# Mutating a minibinder against bacterial thymidylate kinase

The target is bacterial thymidylate kinase: MSALFITFEGIEGAGKTTLARWLSERLRQEGIPSWLTYEPWEPRLREVLLEQGDLQREEELLLFLADRAIHTRHIRHALAEGKTVVCDRYADSTLVYQGYARGLDIEWVRQLNHFATGGLQPIRTYLLDLPVEIGLQRQRERNRIGAEVIAFHERVREGFLTEAGREPQRYLVLDATQPLEELQRALWEDVRWLLGHSHPPQAAI

The starting minibinder is: EDEDEEEEELLQERLKLWRKIKKMFRKQKRYYRKQGPPSSLRIVELLDEAQELMKEYLKEVYGEEFAELIDEDDEEDRRRR

Modelled complex:
């Protein structure tokens, strides 16, 4: 049984943290070693990235990349120890938020992500998709990114859907308006598949 | 073609990326230094720390040959000052 690298992505209020925690507990119940983590990961970088109001978009990008490089070292160590890693936000978040939504060059951000991570990719990314207005209504607290205008969040949502279409084998799009129990069932069915197979099913049709 | 040529091309591409990242860091630090408030200096210190942490990770991930190359490149930048 190979350790999996799994990420959760989506707009603010999509339920990523809830579902990632649930998956981590389910893996523990099944006796599968795992590490639940998140980005931004390094405490000082996280504080600045989520709270500082005066960040230039290129500075924002650089701080996310540095945080991800640090965090990826720990992710690689956990995977090497045989732990499945469940990560709330990863490289796709930077591509979408800093690229699609803030207008930085998409291919440049993609290249920088690849460089900063040493090419590490999750075997599956669960994209929790829902209308922006619903996500904003679900937020209990708003950090700097969550406080952006609706148009920004619409660009984020569309950016995630665009990236999911580019990598349909790596992404699984979940309808986050569904009841939590339905999301949990769909999530677990796919994770069980991944645990039983080294790779996603081939497009044999 | 032969493996040595492909390895050298990859090494040079990674060095180009590191140089671009250093330029980005330098531009952002210059921007905040011009602002002058104490909060701007805190951001400059964080950018310095982030750049160093990123460098250390990249040296670890891409191996000794790359690590020596970017250390030499950084040393050359210091000499130009």
């Amino acid at each position: 049984m190979s350790a999996l690298f799994i990420t959760f992505e989506g707009i603010e209020g999509a339920g990523k943290t809830t579902l990632a925690r649930w998956l981590s507990e389910r893996l523990r119940q099944e006796g599968i070693p795992s590490w639940l983590t998140y980005e931004p990961w390094e405490p000082r970088l996280r504080e600045v990235l989520l709270e500082q109001g005066d960040l230039q978009r290129e500075e924002e990008l650089l701080l996310f990349l540095a945080d991800r490089a640090i965090h990826t070292r720990h992710i690689r160590h956990a995977l090497a120890e045989g732990k499945t890693v469940v990560c709330d936000r990863y490289a796709d978040s930077t591509l979408v938020y800093q690229g699609y939504a803030r207008g930085l060059d998409i291919e440049w951000v993609r290249q920088l992500n690849h460089f900063a991570t040493g090419g590490l990719q999750p075997i599956r990314t669960y994209l929790l998709d829902l209308p922006v207005e619903i996500g904003l209504q679900r937020q209990r607290e708003r950090n700097r990114i969550g406080a952006e205008v609706i148009a920004f969040h619409e660009r984020v949502r569309e950016g995630f859907l665009t990236e999911a279409g580019r990598e349909p084998q790596r992404y699984l799009v979940l309808d986050a308006t569904q009841p939590l129990e339905e999301l949990q069932r769909a999530l677990w069915e796919d994770v069980r598949w991944l645990l039983g197979h080294s790779h996603p099913p081939q497009a044999a049709i | 073609e032969d493996e040595d040529e492909e390895e050298e091309e990859l090494l040079q591409e990674r060095l180009k990326l590191w140089r671009k990242i250093k330029k980005m860091f330098r531009k952002q630090k210059r921007y905040y230094r011009k602002q002058g408030p104490p909060s701007s200096l805190r951001i400059v210190e964080l950018l310095d720390e982030a750049q160093e942490l990123m460098k250390e990770y990249l040296k670890e991930v891409y191996g000794e040959e790359f690590a020596e190359l970017i250390d030499e490149d950084d040393e050359e930048d210091r000499r130009r000052r």

All structures here are modeled, so every effect on binding is a prediction rather than a measurement.

## Y31R

Y31R, in the binder's first helix, is predicted to stabilize the complex. The tyrosine lies against target Q56 and hydrogen-bonds to it. Arginine does both and adds a salt bridge to target E59, which is the likely source of the gain. Binder I43 also picks up a contact with target V48. This candidate becomes the reference, the design on which further mutations are made.

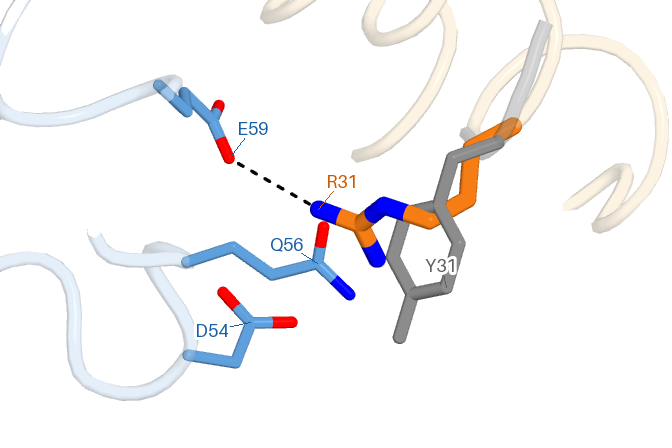
Y31R, with the old side chain in gray, the new one in orange, and target D54, Q56 and E59 in blue. These views use one predicted model apiece and draw its polar contacts as dashes; the description keeps to bonds found in a majority of the models.

## L46N and Y57M

Together, L46N and Y57M in the second helix are far inferior by the score. In the reference, L46 rests on target R44, L45 and V48, while Y57 touches target A69, T72, R73 and T117 and hydrogen-bonds to R76 and the T117 backbone. The candidate cannot be placed reliably on the target. Asparagine is a poor match for a largely nonpolar patch, and methionine lacks the tyrosine hydroxyl, so either could be responsible. Neither is kept.

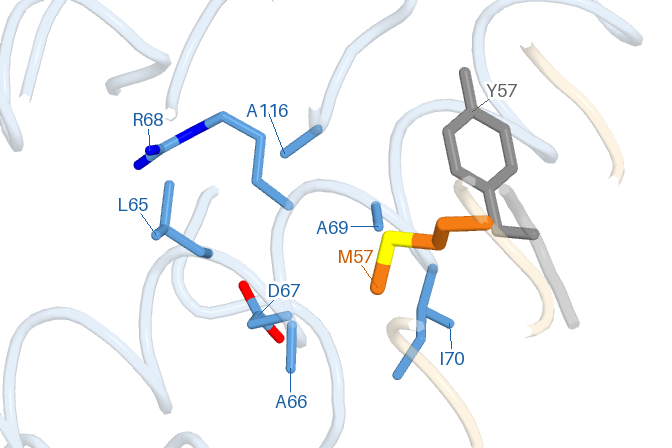
Y57M laid onto the reference pose, near target A66, A69, I70 and A116.

## F25L

The first-helix mutation F25L is predicted to destabilize the complex and is dropped. Both side chains touch target L62, but the smaller leucine probably covers it less well than the ring does. Elsewhere, binder M54 gains target L65, and binder I43 loses target V48.

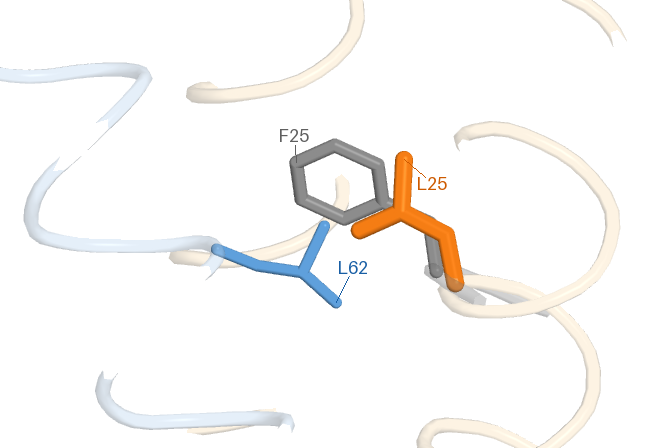
F25L beside target L62.

## L53M

L53M, in the second helix, leaves the score essentially unchanged. Methionine sits against target I70 just as leucine does, suggesting that either nonpolar chain serves here. The reference keeps its leucine.

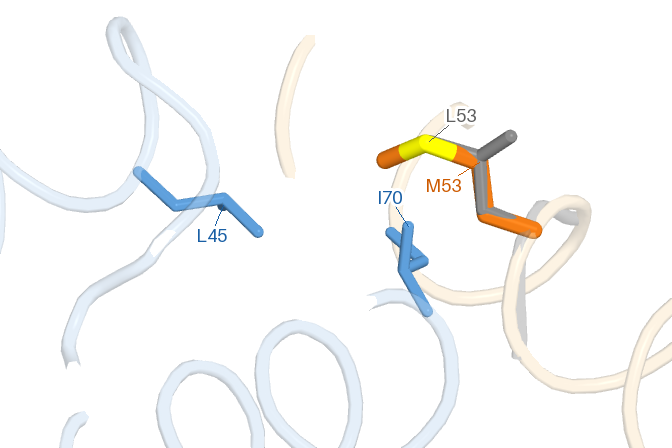
L53M with target L45 and I70.

## R14K

With R14K in the first helix, the candidate scores about level with the reference and is not adopted. Lysine preserves the contact with target F115, plausibly because it too has a long aliphatic stem to lay against the ring. The contact between binder I43 and target V48 disappears at no evident cost.

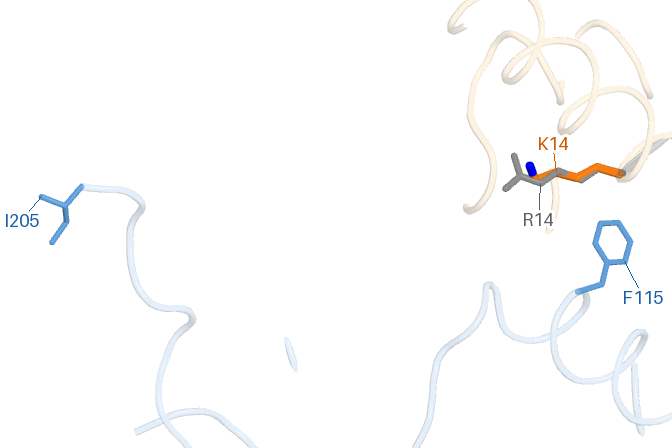
R14K with target F115 and I205.

## M24F

By the score, M24F in the first helix is inferior. Methionine touches target L62 and W108, whereas phenylalanine keeps L62 and trades W108 for E58 and L61. Binder R31 also loses its hydrogen bond to target Q56, and binder I43 leaves target V48. The rigid ring may fit this spot less readily than a flexible chain, and M24 stays.

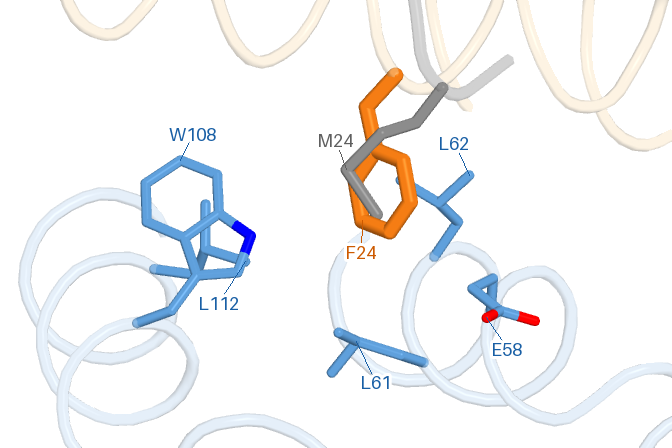
M24F among target E58, L61, L62, W108 and L112.

## Q28D and E49K

Pairing Q28D in the first helix with E49K in the second is predicted to destabilize the complex severely. Q28 lies against target E59, so aspartate puts one negative charge next to another. E49 forms a salt bridge with target R44, which the positively charged lysine only grazes. The hydrogen bond from binder R31 to target Q56 goes too. Both mutations look electrostatically unfavorable, though their shares of the loss cannot be separated, and both are discarded.

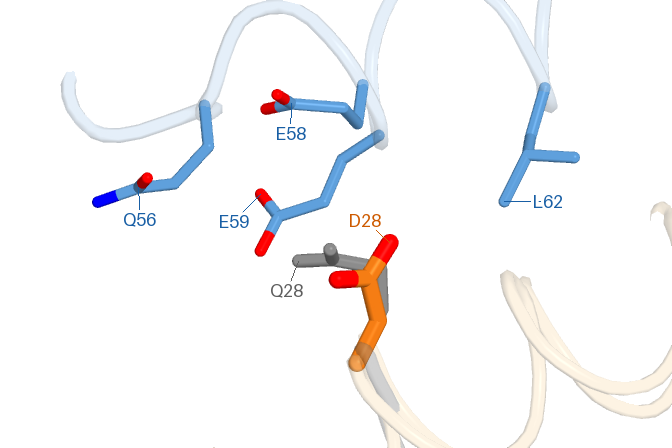
Q28D with target Q56, E58, E59 and L62.

## E60L

E60L, in the second helix, gives a candidate that is inferior by the score. Glutamate both leans on target R73 and pairs with its charge, while leucine retains only the packing. Binder I43 and Y57 also lose their packing with target V48 and T117, respectively. The missing salt bridge is the simplest explanation, and E60 remains.

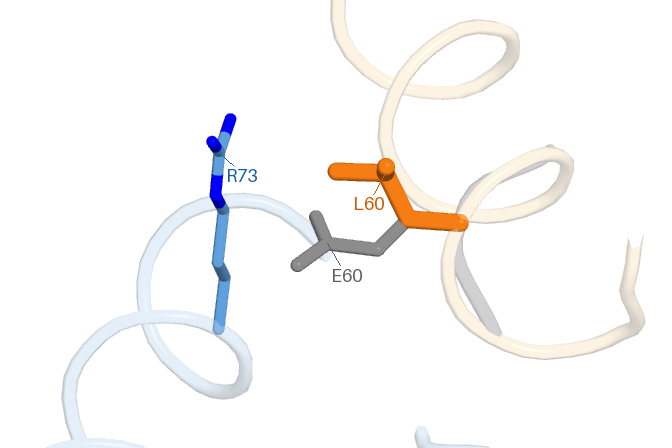
E60L beside target R73.

## S39R and Y57I

The candidate carrying S39R and Y57I, both in the second helix, is superior by the score. Serine has no consistent partner, but arginine reaches target D54 to form a salt bridge. Isoleucine gives up the tyrosine's hydrogen bonds and settles against target A69, I70 and R73. Among the surrounding changes, binder Y32 gains a hydrogen bond to target Q52 and binder M54 meets target L65, while binder R31 loses its hydrogen bond and binder I43 and L46 leave target V48.

The gain could come from the new charge pair, the compact nonpolar packing or both. The two mutations enter the reference alongside Y31R.

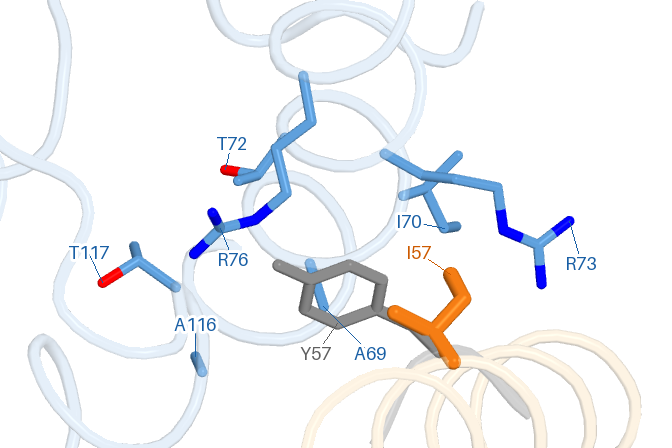
Y57I with target A69, I70, R73, R76 and T117.

## I21V and I57L

A large destabilization is predicted for I21V in the first helix combined with I57L in the second. I21 spans target L112 and F115, but the shorter valine reaches only F115. Leucine at 57 touches target R76 in place of A69, I70 and R73. Binder M54 moves from target A66 to A116, and binder Y62 loses a hydrogen bond to the target H114 backbone. Modest changes of shape seem to disturb the packing broadly, although neither mutation can be blamed alone. The reference stands.

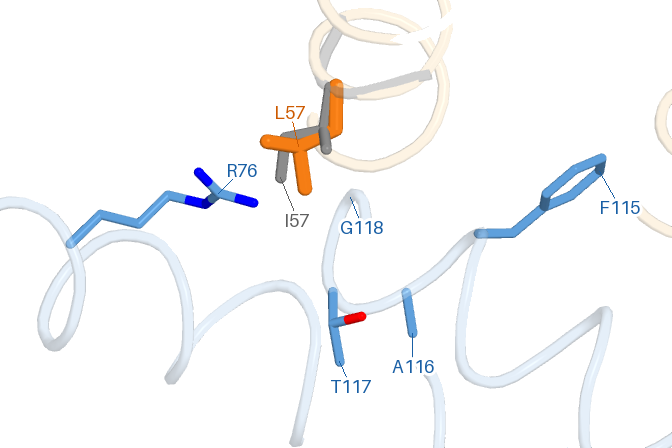
I57L near target R76, F115, A116 and T117, with the reference binder laid onto the candidate's pose.

## R14I

R14I is far inferior by the score and is set aside. Arginine lies against target F115, but the isoleucine candidate has no dependable pose from which to read contacts. Since lysine is tolerated, this position may need a long, flexible or positively charged side chain. The F115 contact alone does not explain so large a loss.

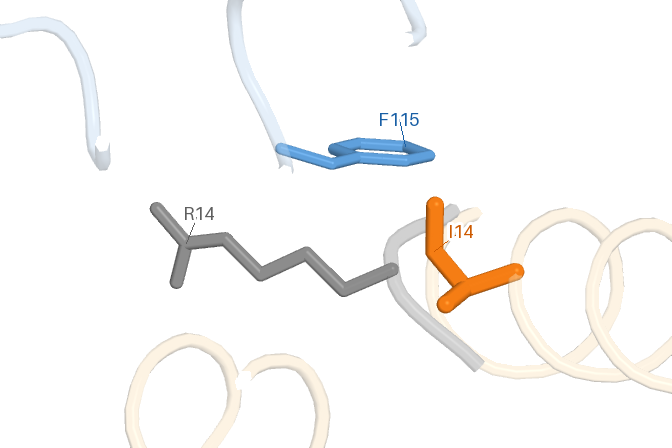
R14I with target F115.

## L47H and E56L

Introducing L47H and E56L into the second helix is predicted to destabilize the complex greatly. In the reference, L47 only brushes target L63, and E56 is at the edge of contact with target R73. The candidate has no trustworthy placement, and such light contacts say little about why. A polar ring in a nonpolar spot or the loss of an acid near R73 might contribute. Neither mutation goes forward.

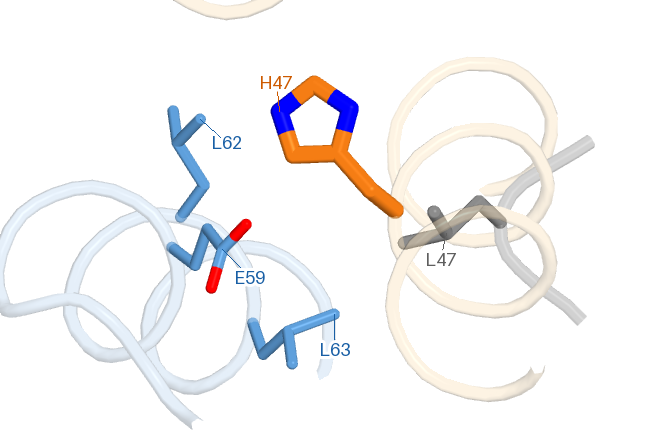
L47H with target E59, L62 and L63.

## L53E

L53E makes the design much inferior by the score. Leucine rests on target I70; glutamate leaves it for A69 and R73, forming a salt bridge with the latter. The whole binder shifts, and among the resulting changes its R39 loses the salt bridge to target D54 and its R31 comes off target Q56. Given the tolerance for methionine, a nonpolar contact with I70 probably helps hold the helix in register. L53 is retained.

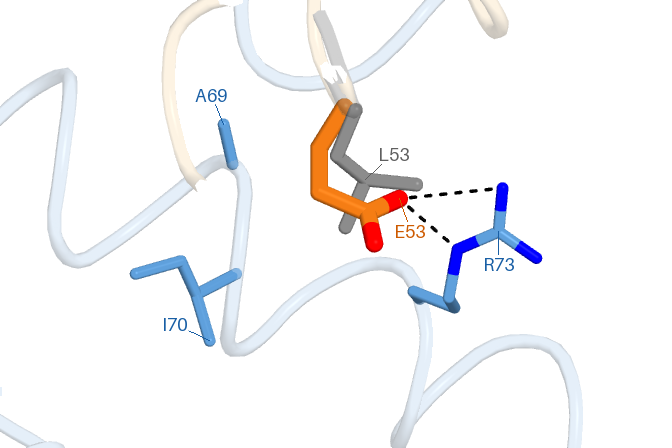
L53E with target A69, I70 and R73, the reference binder overlaid on the candidate's pose.

## K20Q

In the first helix, K20Q is predicted to stabilize the complex. Lysine scarcely reaches target W108, whereas glutamine hydrogen-bonds to it. An amide oxygen can accept a hydrogen bond from the indole NH, which lysine's charged amine cannot, and this may account for the gain. Although binder Y32 loses its hydrogen bond to target Q52, the candidate becomes the reference.

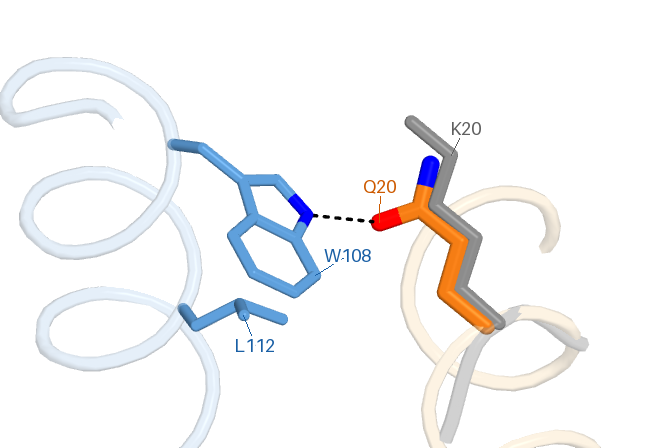
K20Q with target W108 and L112.

## I21L

I21L makes no appreciable difference to the score, so the reference keeps isoleucine. Both isomers touch target L112 and F115, which suggests that the position of the branch matters little as long as the side chain reaches both.

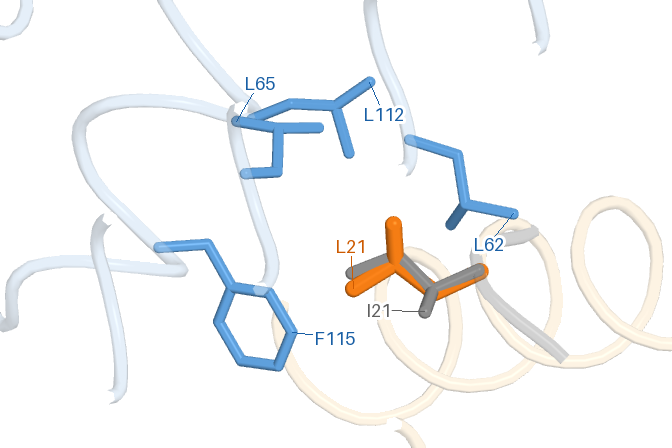
I21L among target L62, L65, L112 and F115.

## F25R

The F25R candidate is inferior by the score and is not carried forward. Arginine still touches target L62, and binder I43, L46 and L47 gain contacts. However, binder R31 loses its salt bridge to target E59, and binder Y62 its hydrogen bond to the target H114 backbone. With leucine also falling short, the broad nonpolar face of phenylalanine appears to suit L62 best of the three.

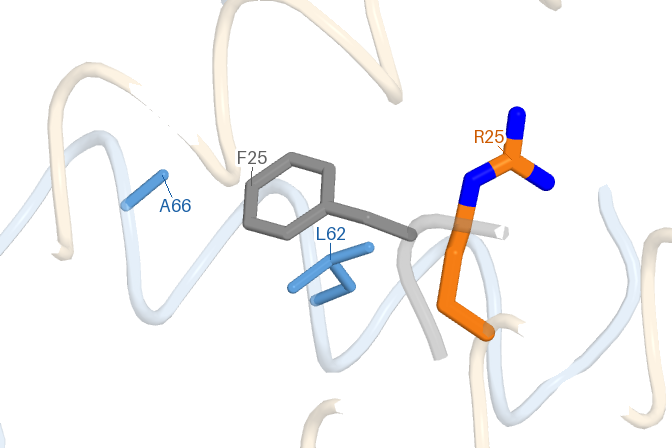
F25R with target L62 and A66.

## The final design and what the target favors

The best design carries K20Q, Y31R, S39R and Y57I. It is far superior to the start by the score, and its interface is modeled with confidence.

Its sequence is: EDEDEEEEELLQERLKLWRQIKKMFRKQKRRYRKQGPPRSLRIVELLDEAQELMKEILKEVYGEEFAELIDEDDEEDRRRR

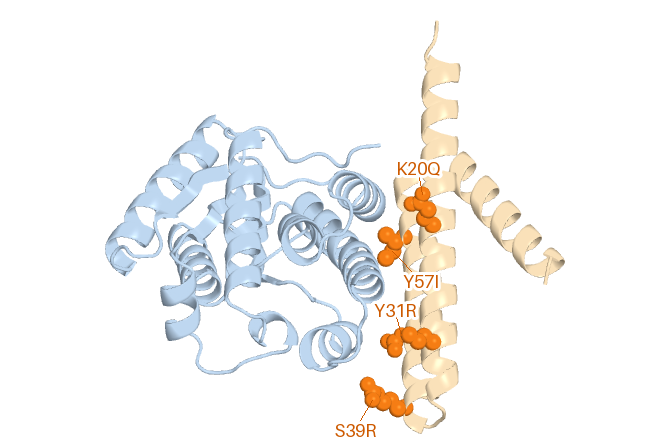
The final complex, with the target in pale blue, the binder in pale orange and the side chains that differ from the start as orange spheres.

The predictions favor a closely fitted nonpolar core. Target F115 gathers binder R14, L17, W18, I21, L58, Y62 and F66, with Y62 also hydrogen-bonding to the neighboring target backbone. In this cluster, position 14 accepts arginine or lysine, and position 21 isoleucine or leucine. Against target L62, the preferred binder residues are a flexible methionine at 24 and phenylalanine at 25. Target I70 is well served by leucine or methionine at binder position 53, together with isoleucine at 57, although mutations at 57 appear only in pairs.

Around that core, the predictions favor complementary polar partners: binder R31 and R39 for target E59 and D54, binder E49 and E60 for target R44 and R73, and binder Q20 as a hydrogen-bond partner for target W108. They argue against placing like charges together, removing those salt bridges, putting a charge at binder position 25 or 53, or replacing the long basic side chain at 14 with isoleucine. In these models, a new salt bridge is worth having when it leaves the nonpolar core in place.